A phenylalanine on a helix marked one end of the binding site on the target, large ribosomal subunit protein uL22 from Cenarchaeum symbiosum. From there the site ran across a sheet bearing valines and histidines and bordered by arginines.

Target sequence: MGDFGYSFEGYDPTRHVRASLREKQISHKHAREISLHIRGMTVEKARDFLQAVIEKKRAVPFRRFKRQVGHRSDPGVMAGRYPEKSAAEFIKLLDNLESNAEYKGMDLDRLTIVGAVAHKGILIKRFIPRAMGRSTPKNNVLTHVELVAREA

The starting design was a helical minibinder of 72 residues: GEEEEAEAREERKEEELYEEIERRKQELYGEFERGVEAAGGSERLTRAAVERFYQKLSDVTARQIVAVDESQ

Backbone model:
């Protein structure tokens, strides 16, 4: 039974573990596609998959953004299938998740990804007290990822 | 067929997840903006407001992930 009786009937901190990436310089589109693909995998399986992506032995299927790519003719299509930088950050995320799970006494072999969500980070220009008319390049939008797992 | 129906369910599940999170993110963004205003340009206090924003976003996101998964 969870720690709360009504506002957390689905969420139970004694059964769930989480970890996050915060303000990382990776594509949020790639992170979202990875998040979709690894849902339901054990952490071990997800790690093996991500390692294979880094080694270019397996590709991340781009399901969400394939329509946008289909309207644009550019080399990004090939880069989007092997998002090595994003995969490496997700491996670090899984390392943190396993550390958190181990602290809780969970069985790492049974640890299964419930899901993950990738967010665009906060745009830096909203914090700079600048004179009117100056802007910060928006190409530096950072990514935040939250990942939740439980013992299967 | 069954594969197309399963793919549609997953897409709807992902859409529901991101829609709810975006709604909650807008609420958190308002709170964050007030914290930045109260900081009056202080870099240290502004960083604290950023930290609080991400901590709350992480909590909301994790809870929503579980809620959507268990609604299936």
């Amino acid at each position: 039974m969870g720690d709360f009786g009504y506002s957390f009937e689905g969420y139970d901190p004694t059964r769930h573990v989480r970890a996050s990436l915060r303000e990382k310089q990776i594509s949020h589109k790639h992170a979202r596609e990875i998040s979709l693909h690894i849902r339901g995998m054990t952490v071990e399986k997800a790690r093996d998959f991500l390692q294979a992506v880094i080694e270019k032995k397996r590709a991340v299927p781009f399901r969400r953004f394939k329509r946008q790519v289909g309207h644009r003719s550019d080399p990004g299509v090939m880069a989007g299938r092997y998002p090595e930088k994003s995969a490496a950050e997700f491996i670090k995320l899984l390392d943190n998740l396993e550390s958190n799970a181990e602290y809780k006494g969970m069985d790492l072999d049974r640890l299964t990804i419930v899901g993950a969500v990738a967010h665009k980070g906060i745009l830096i220009k909203r914090f700079i007290p600048r004179a009117m008319g100056r802007s910060t390049p928006k190409n530096n939008v950072l990514t935040h990822v939250e990942l939740v797992a439980r013992e299967a | 067929g069954e594969e197309e129906e399963a793919e549609a369910r997953e897409e709807r599940k992902e859409e529901e997840l991101y829609e709810e999170i975006e709604r909650r993110k807008q609420e958190l963004y308002g709170e964050f903006e007030r914290g930045v205003e109260a900081a009056g340009g202080s870099e240290r206090l502004t960083r604290a407001a950023v930290e609080r924003f991400y901590q709350k976003l992480s909590d909301v996101t994790a809870r929503q992930i579980v809620a959507v998964d268990e609604s299936q």

All structures and outcomes were computed rather than measured, with each effect judged by comparing predicted interfaces. Each round mutated the best design so far, called the parent.

## Round 1: S58H

S58H was expected to weaken the complex, and the parent was retained. Ser58, on the binder's second helix, hydrogen-bonded to target His144 and Glu146. Histidine kept the Glu146 bond but exchanged His144 for target Ser20 and Arg22. Meanwhile, binder Leu17, Ile21 and Val36 lost packing contacts, suggesting that fitting the rigid ring disturbed the first helix.

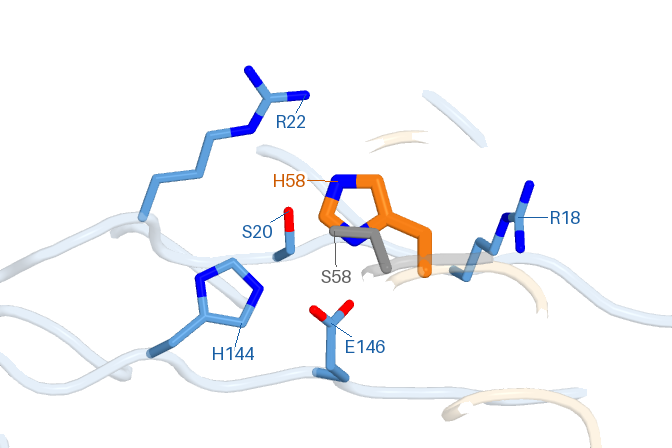
S58H is shown with the old side chain in gray, the new one in orange, and target Arg18, Ser20, Arg22, His144 and Glu146 in blue. The close-ups each come from a single predicted structure, whose polar contacts are dashed; a bond that most other predictions lack is treated as absent in the text.

## Round 2: F53I+Y54S+A62R

Once F53I+Y54S+A62R was introduced, the binder was predicted to grip far more loosely than the parent. On the second helix, Phe53 and Tyr54 had both rested against target Ile122, with the tyrosine also reaching Arg22, Glu23 and His144. Binder Ala62 had lain against target Arg18. The variant could not be placed reliably. Removing aromatic surface and bringing like charges together were both plausible causes, but were not separated.

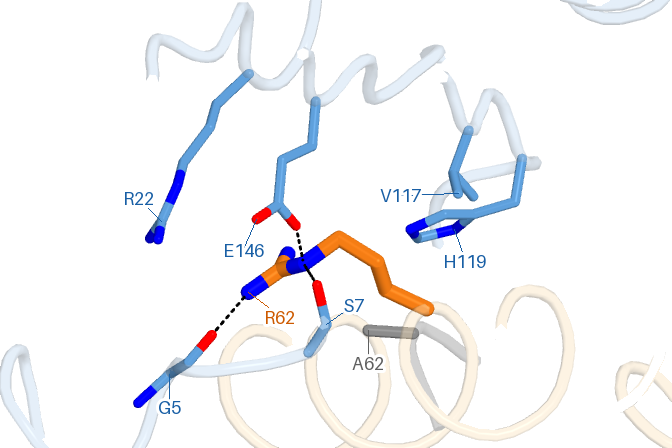
A62R is shown with the old binder laid onto the new pose, near target Gly5, Ser7, Arg22, Val117, His119 and Glu146.

## Round 3: D59W

The D59W variant was predicted to bind far less tightly than the parent. Asp59, on the second helix, had formed a salt bridge with target Arg18. The variant's position was too uncertain to assign contacts, but replacing a small, complementary charge with a bulky neutral ring probably suited this spot poorly.

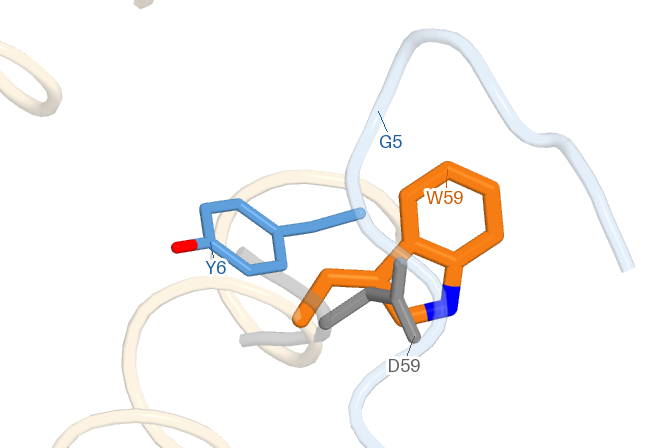
D59W is shown with the old binder laid onto the new pose, near target Gly5 and Tyr6.

## Round 4: V36L

V36L was expected to leave the complex about as stable as before, and was not kept. Both valine and leucine at this first-helix position contacted target Phe127, so the extra carbon apparently added little to an existing hydrophobic contact.

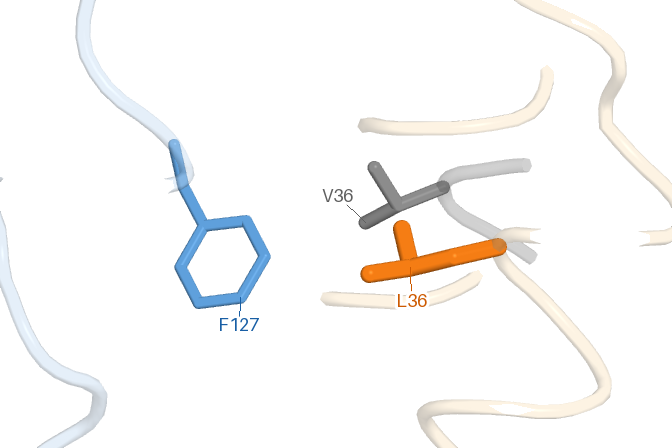
V36L is shown beside target Phe127.

## Round 5: Q55N

With Q55N in place, the modelled grip was about as tight as that of the parent, which was retained. Gln55, on the second helix, only grazed target Arg22, whereas the shorter asparagine hydrogen-bonded to it. Losses elsewhere, including the bond from binder Tyr18 to the backbone of target Ala118, may have offset the gain.

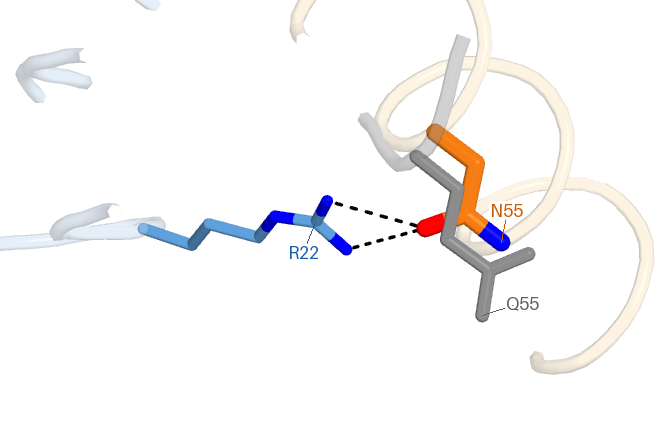
Q55N is shown beside target Arg22.

## Round 6: S58Q

The S58Q variant was predicted to bind about as well as the parent and was set aside. Glutamine gave up serine's hydrogen bonds to target His144 and Glu146, but packed against both and bonded to target Ser20. Its flexibility may explain why it was tolerated where histidine was not.

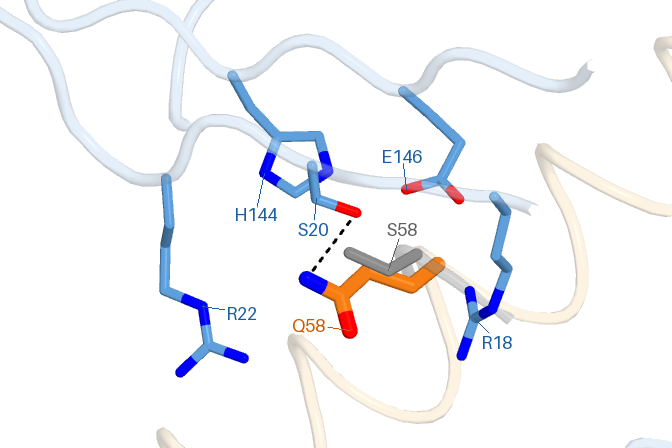
S58Q is shown among target Arg18, Ser20, Arg22, His144 and Glu146.

## Round 7: F32L

F32L was expected to strengthen the complex, and this variant became the parent. Phe32, on the first helix, had touched target Ile122 and Phe127, while leucine touched only Phe127. Farther away, binder Asp59 gained contact with target Tyr11, and binder Asp69 with target His16 and Arg150. The smaller hydrophobic side chain may have let the whole binder settle more favorably.

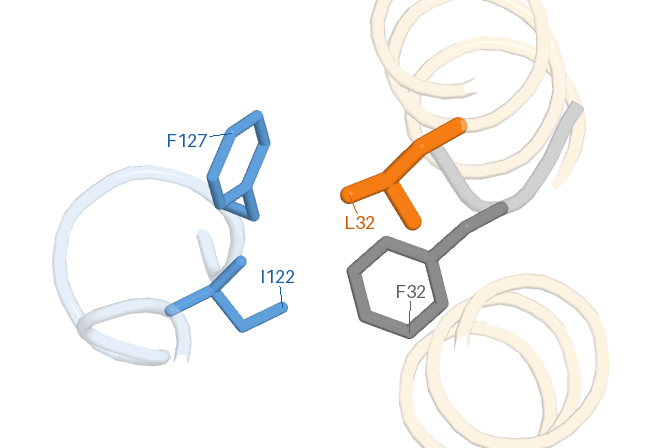
F32L is shown beside target Ile122 and Phe127.

## Round 8: E7W+E10Q+R47Y

Once E7W+E10Q+R47Y was made, the predicted grip was looser than the parent's. On the first helix, Glu7 and Glu10 had formed salt bridges with target Arg63 and Arg39, respectively. Tryptophan still lay against that Arg63, but glutamine made only glancing contacts. On the second helix, Tyr47 reached target Ile124 and Ile128, where arginine had made no lasting contact. The lost charge pairs may have outweighed the added packing, although no mutation was tested alone.

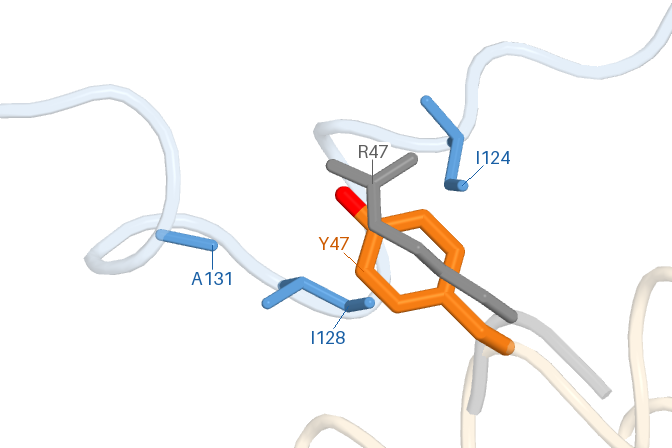
R47Y is shown near target Ile124, Ile128 and Ala131.

## Round 9: D69Y

The D69Y variant was computed to bind about as well as the parent, which stayed in place. Asp69, late in the second helix, had a hydrogen bond to target His16 and a salt bridge to Arg150. Tyrosine instead leaned on target Arg39 and Gly115, in what appeared to be an even trade of polar bonds for packing.

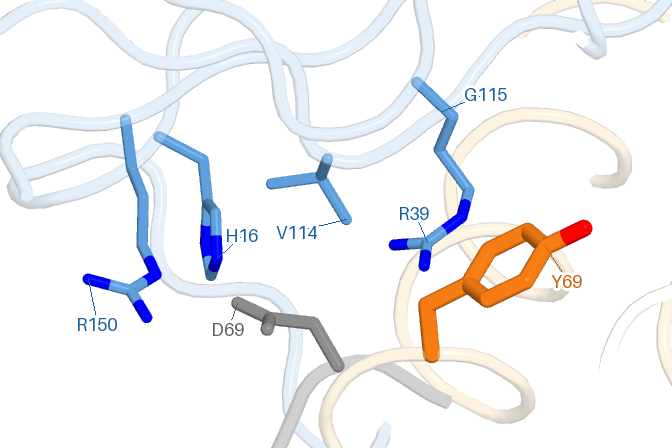
D69Y is shown among target His16, Arg39, Val114, Gly115 and Arg150.

## Round 10: E10L+R63N+D69Y

E10L+R63N+D69Y was expected to strengthen the complex slightly, and all three mutations were carried forward. Binder Leu10 replaced the salt bridge to target Arg39 with packing. On the second helix, Asn63 bonded to the backbone of target Tyr11, a residue the old arginine had packed against. Binder Tyr69 contacted target Arg39, Val114 and Gly115. Since D69Y alone had been neutral, the gain presumably required at least one of its companions.

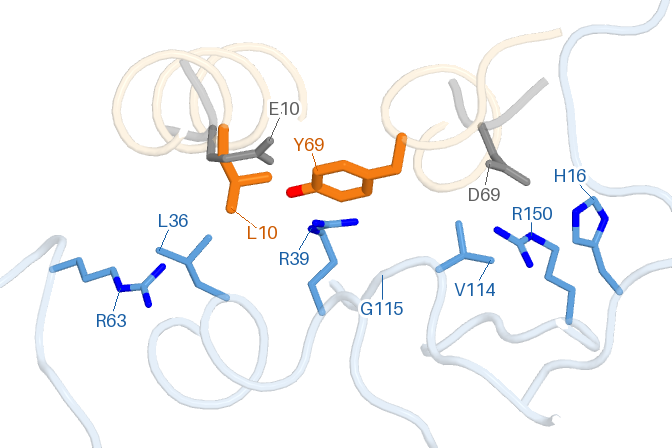
D69Y and E10L are shown with target His16, Leu36, Arg39, Arg63, Val114, Gly115 and Arg150.

## Round 11: A62I

After A62I, the binder was predicted to hold on about as tightly as the parent, so alanine stayed. Ala62, on the second helix, touched target Tyr11 and Arg18, and isoleucine extended this to Glu146 and Val148. However, binder Tyr54 lost its contacts with target Arg22 and Glu23, possibly cancelling the benefit.

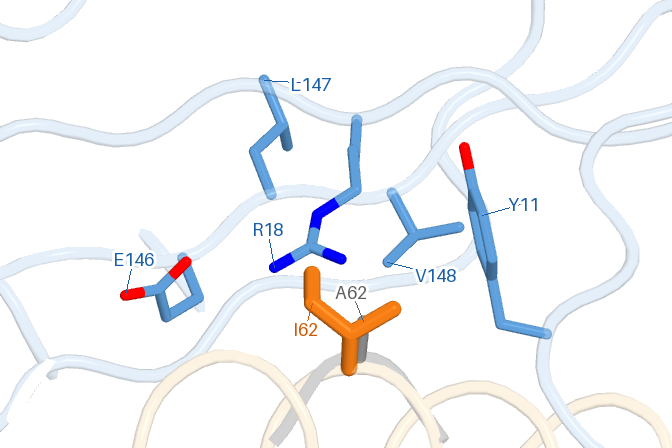
A62I is shown among target Tyr11, Arg18, Glu146, Leu147 and Val148.

## Round 12: L17M

The L17M variant was predicted to bind slightly more tightly than the parent and replaced it. Both side chains packed from the first helix onto target Val117. Unbranched methionine may have allowed a small adjustment, since hydrogen bonds appeared from binder Lys25 to target His119 and from binder Ser58 to target Arg18. Binder Leu10, however, lost its packing on target Arg39.

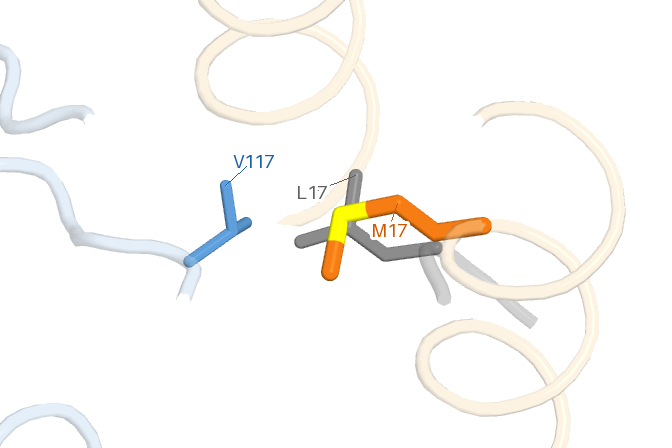
L17M is shown beside target Val117.

## Round 13: Q64T

Q64T was expected to weaken the complex and was dropped. Neither residue at this second-helix position touched the target consistently, so direct contacts did not explain the result. Threonine's branching near the backbone may have made the helix less favorable.

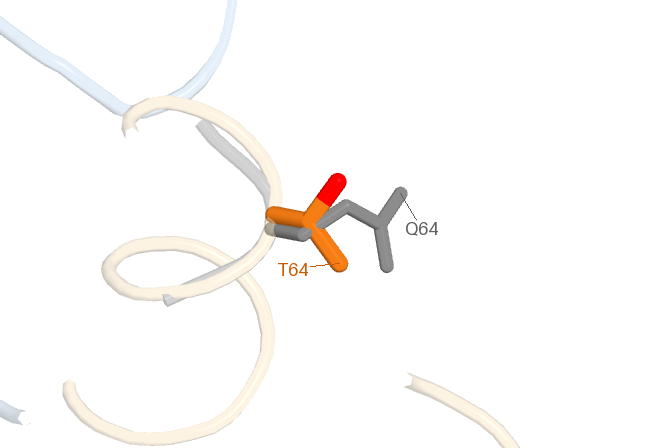
Q64T is shown with no target residue close enough to draw.

## Round 14: E11R

Once E11R was made, the modelled grip roughly matched that of the parent, which was kept. Glu11, on the first helix, had rested on target Arg64. Arginine lay against target Lys66 instead, and the flexibility of both side chains may have softened the repulsion between them.

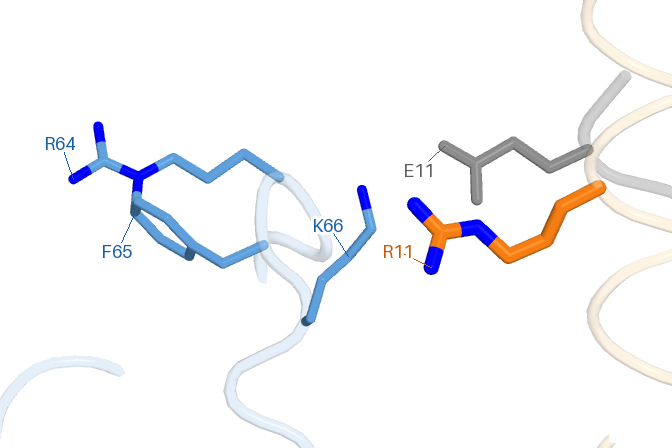
E11R is shown near target Arg64, Phe65 and Lys66.

## Round 15: E33M+N63K+I65W

The E33M+N63K+I65W variant was predicted to bind far less tightly than the parent. Ile65, on the second helix, had fitted against the target strand from Val114 to Val117, as well as Glu146 and Val148. Tryptophan left part of that patch and reached target Tyr11 and His16, suggesting that it was too large. Binder Met33 also traded a salt bridge with target Arg126 for contact with Phe127, and binder Lys63 lost the bond to target Tyr11, so the cost could not be assigned to one mutation.

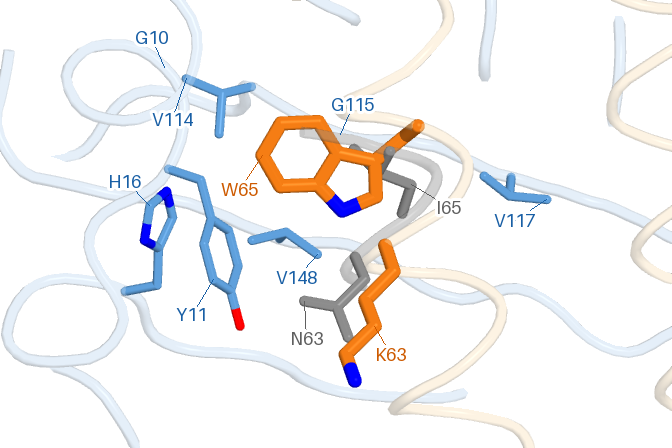
I65W and N63K are shown with target Gly10, Tyr11, His16, Val114, Gly115, Val117 and Val148.

## Round 16: Y29F

Y29F was expected to leave the strength of the complex essentially unchanged, and was not adopted. On the first helix, Tyr29 packed against target Ile122 and Leu123, while phenylalanine met Ile122 and Phe127. The hydroxyl therefore seemed dispensable.

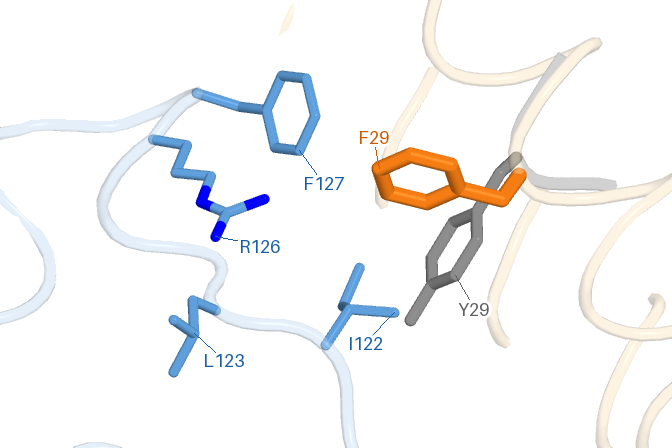
Y29F is shown among target Ile122, Leu123, Arg126 and Phe127.

## Round 17: Y29V+V36A+N63E

With Y29V+V36A+N63E, the binder was predicted to grip more loosely than the parent. Binder Val29 no longer reached target Ile122 or Leu123, and binder Ala36 only brushed target Phe127. Binder Glu63 lacked asparagine's bond to the backbone of target Tyr11. Reduced hydrophobic packing, the missing bond, or both could have been responsible.

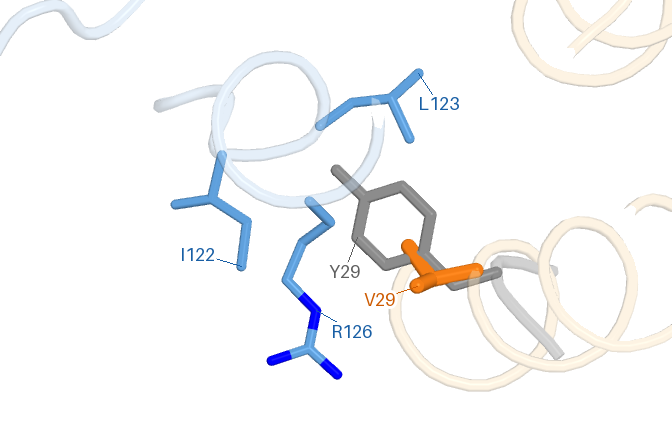
Y29V is shown near target Ile122, Leu123 and Arg126.

## The resulting design

The best design came from round 12, carried E10L+L17M+F32L+R63N+D69Y, and had a confidently modelled interface. It was predicted to bind far more tightly than the starting design.

Final sequence: GEEEEAEARLERKEEEMYEEIERRKQELYGELERGVEAAGGSERLTRAAVERFYQKLSDVTANQIVAVYESQ

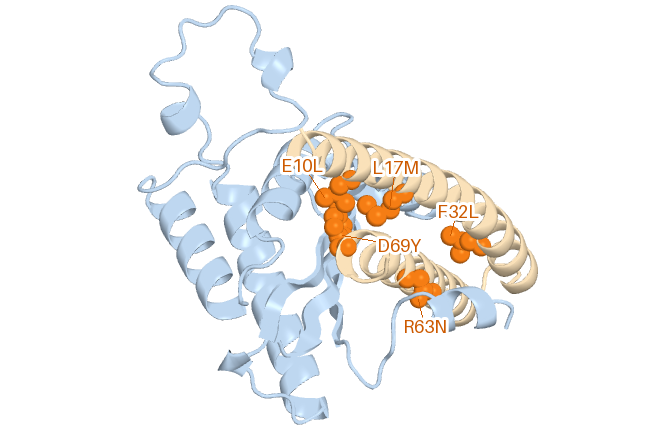
The whole final complex is shown with the target in pale blue, the binder in pale orange, and side chains that differ from the start as orange spheres.

On the binder's first helix, the predictions favored medium-sized hydrophobic residues: methionine at 17 against target Val117, leucine at 32 and valine or leucine at 36 against target Phe127. Either tyrosine or phenylalanine at 29 served to cover target Ile122.

On the second helix, they favored Asp59 opposite target Arg18, and serine or glutamine at 58 near target Glu146. Combined mutations gave less direct support to aromatic residues at binder positions 53 and 54, Asn63 at the backbone of target Tyr11, and Ile65 on the sheet.

The predictions disfavored histidine at binder position 58, tryptophan at 59 and threonine at 64, along with combinations that shrank the aromatic contacts, enlarged Ile65 or neutralized Glu7 and Glu10 together. Overall, they favored side chains that fitted the existing interface over those that merely touched more of the target.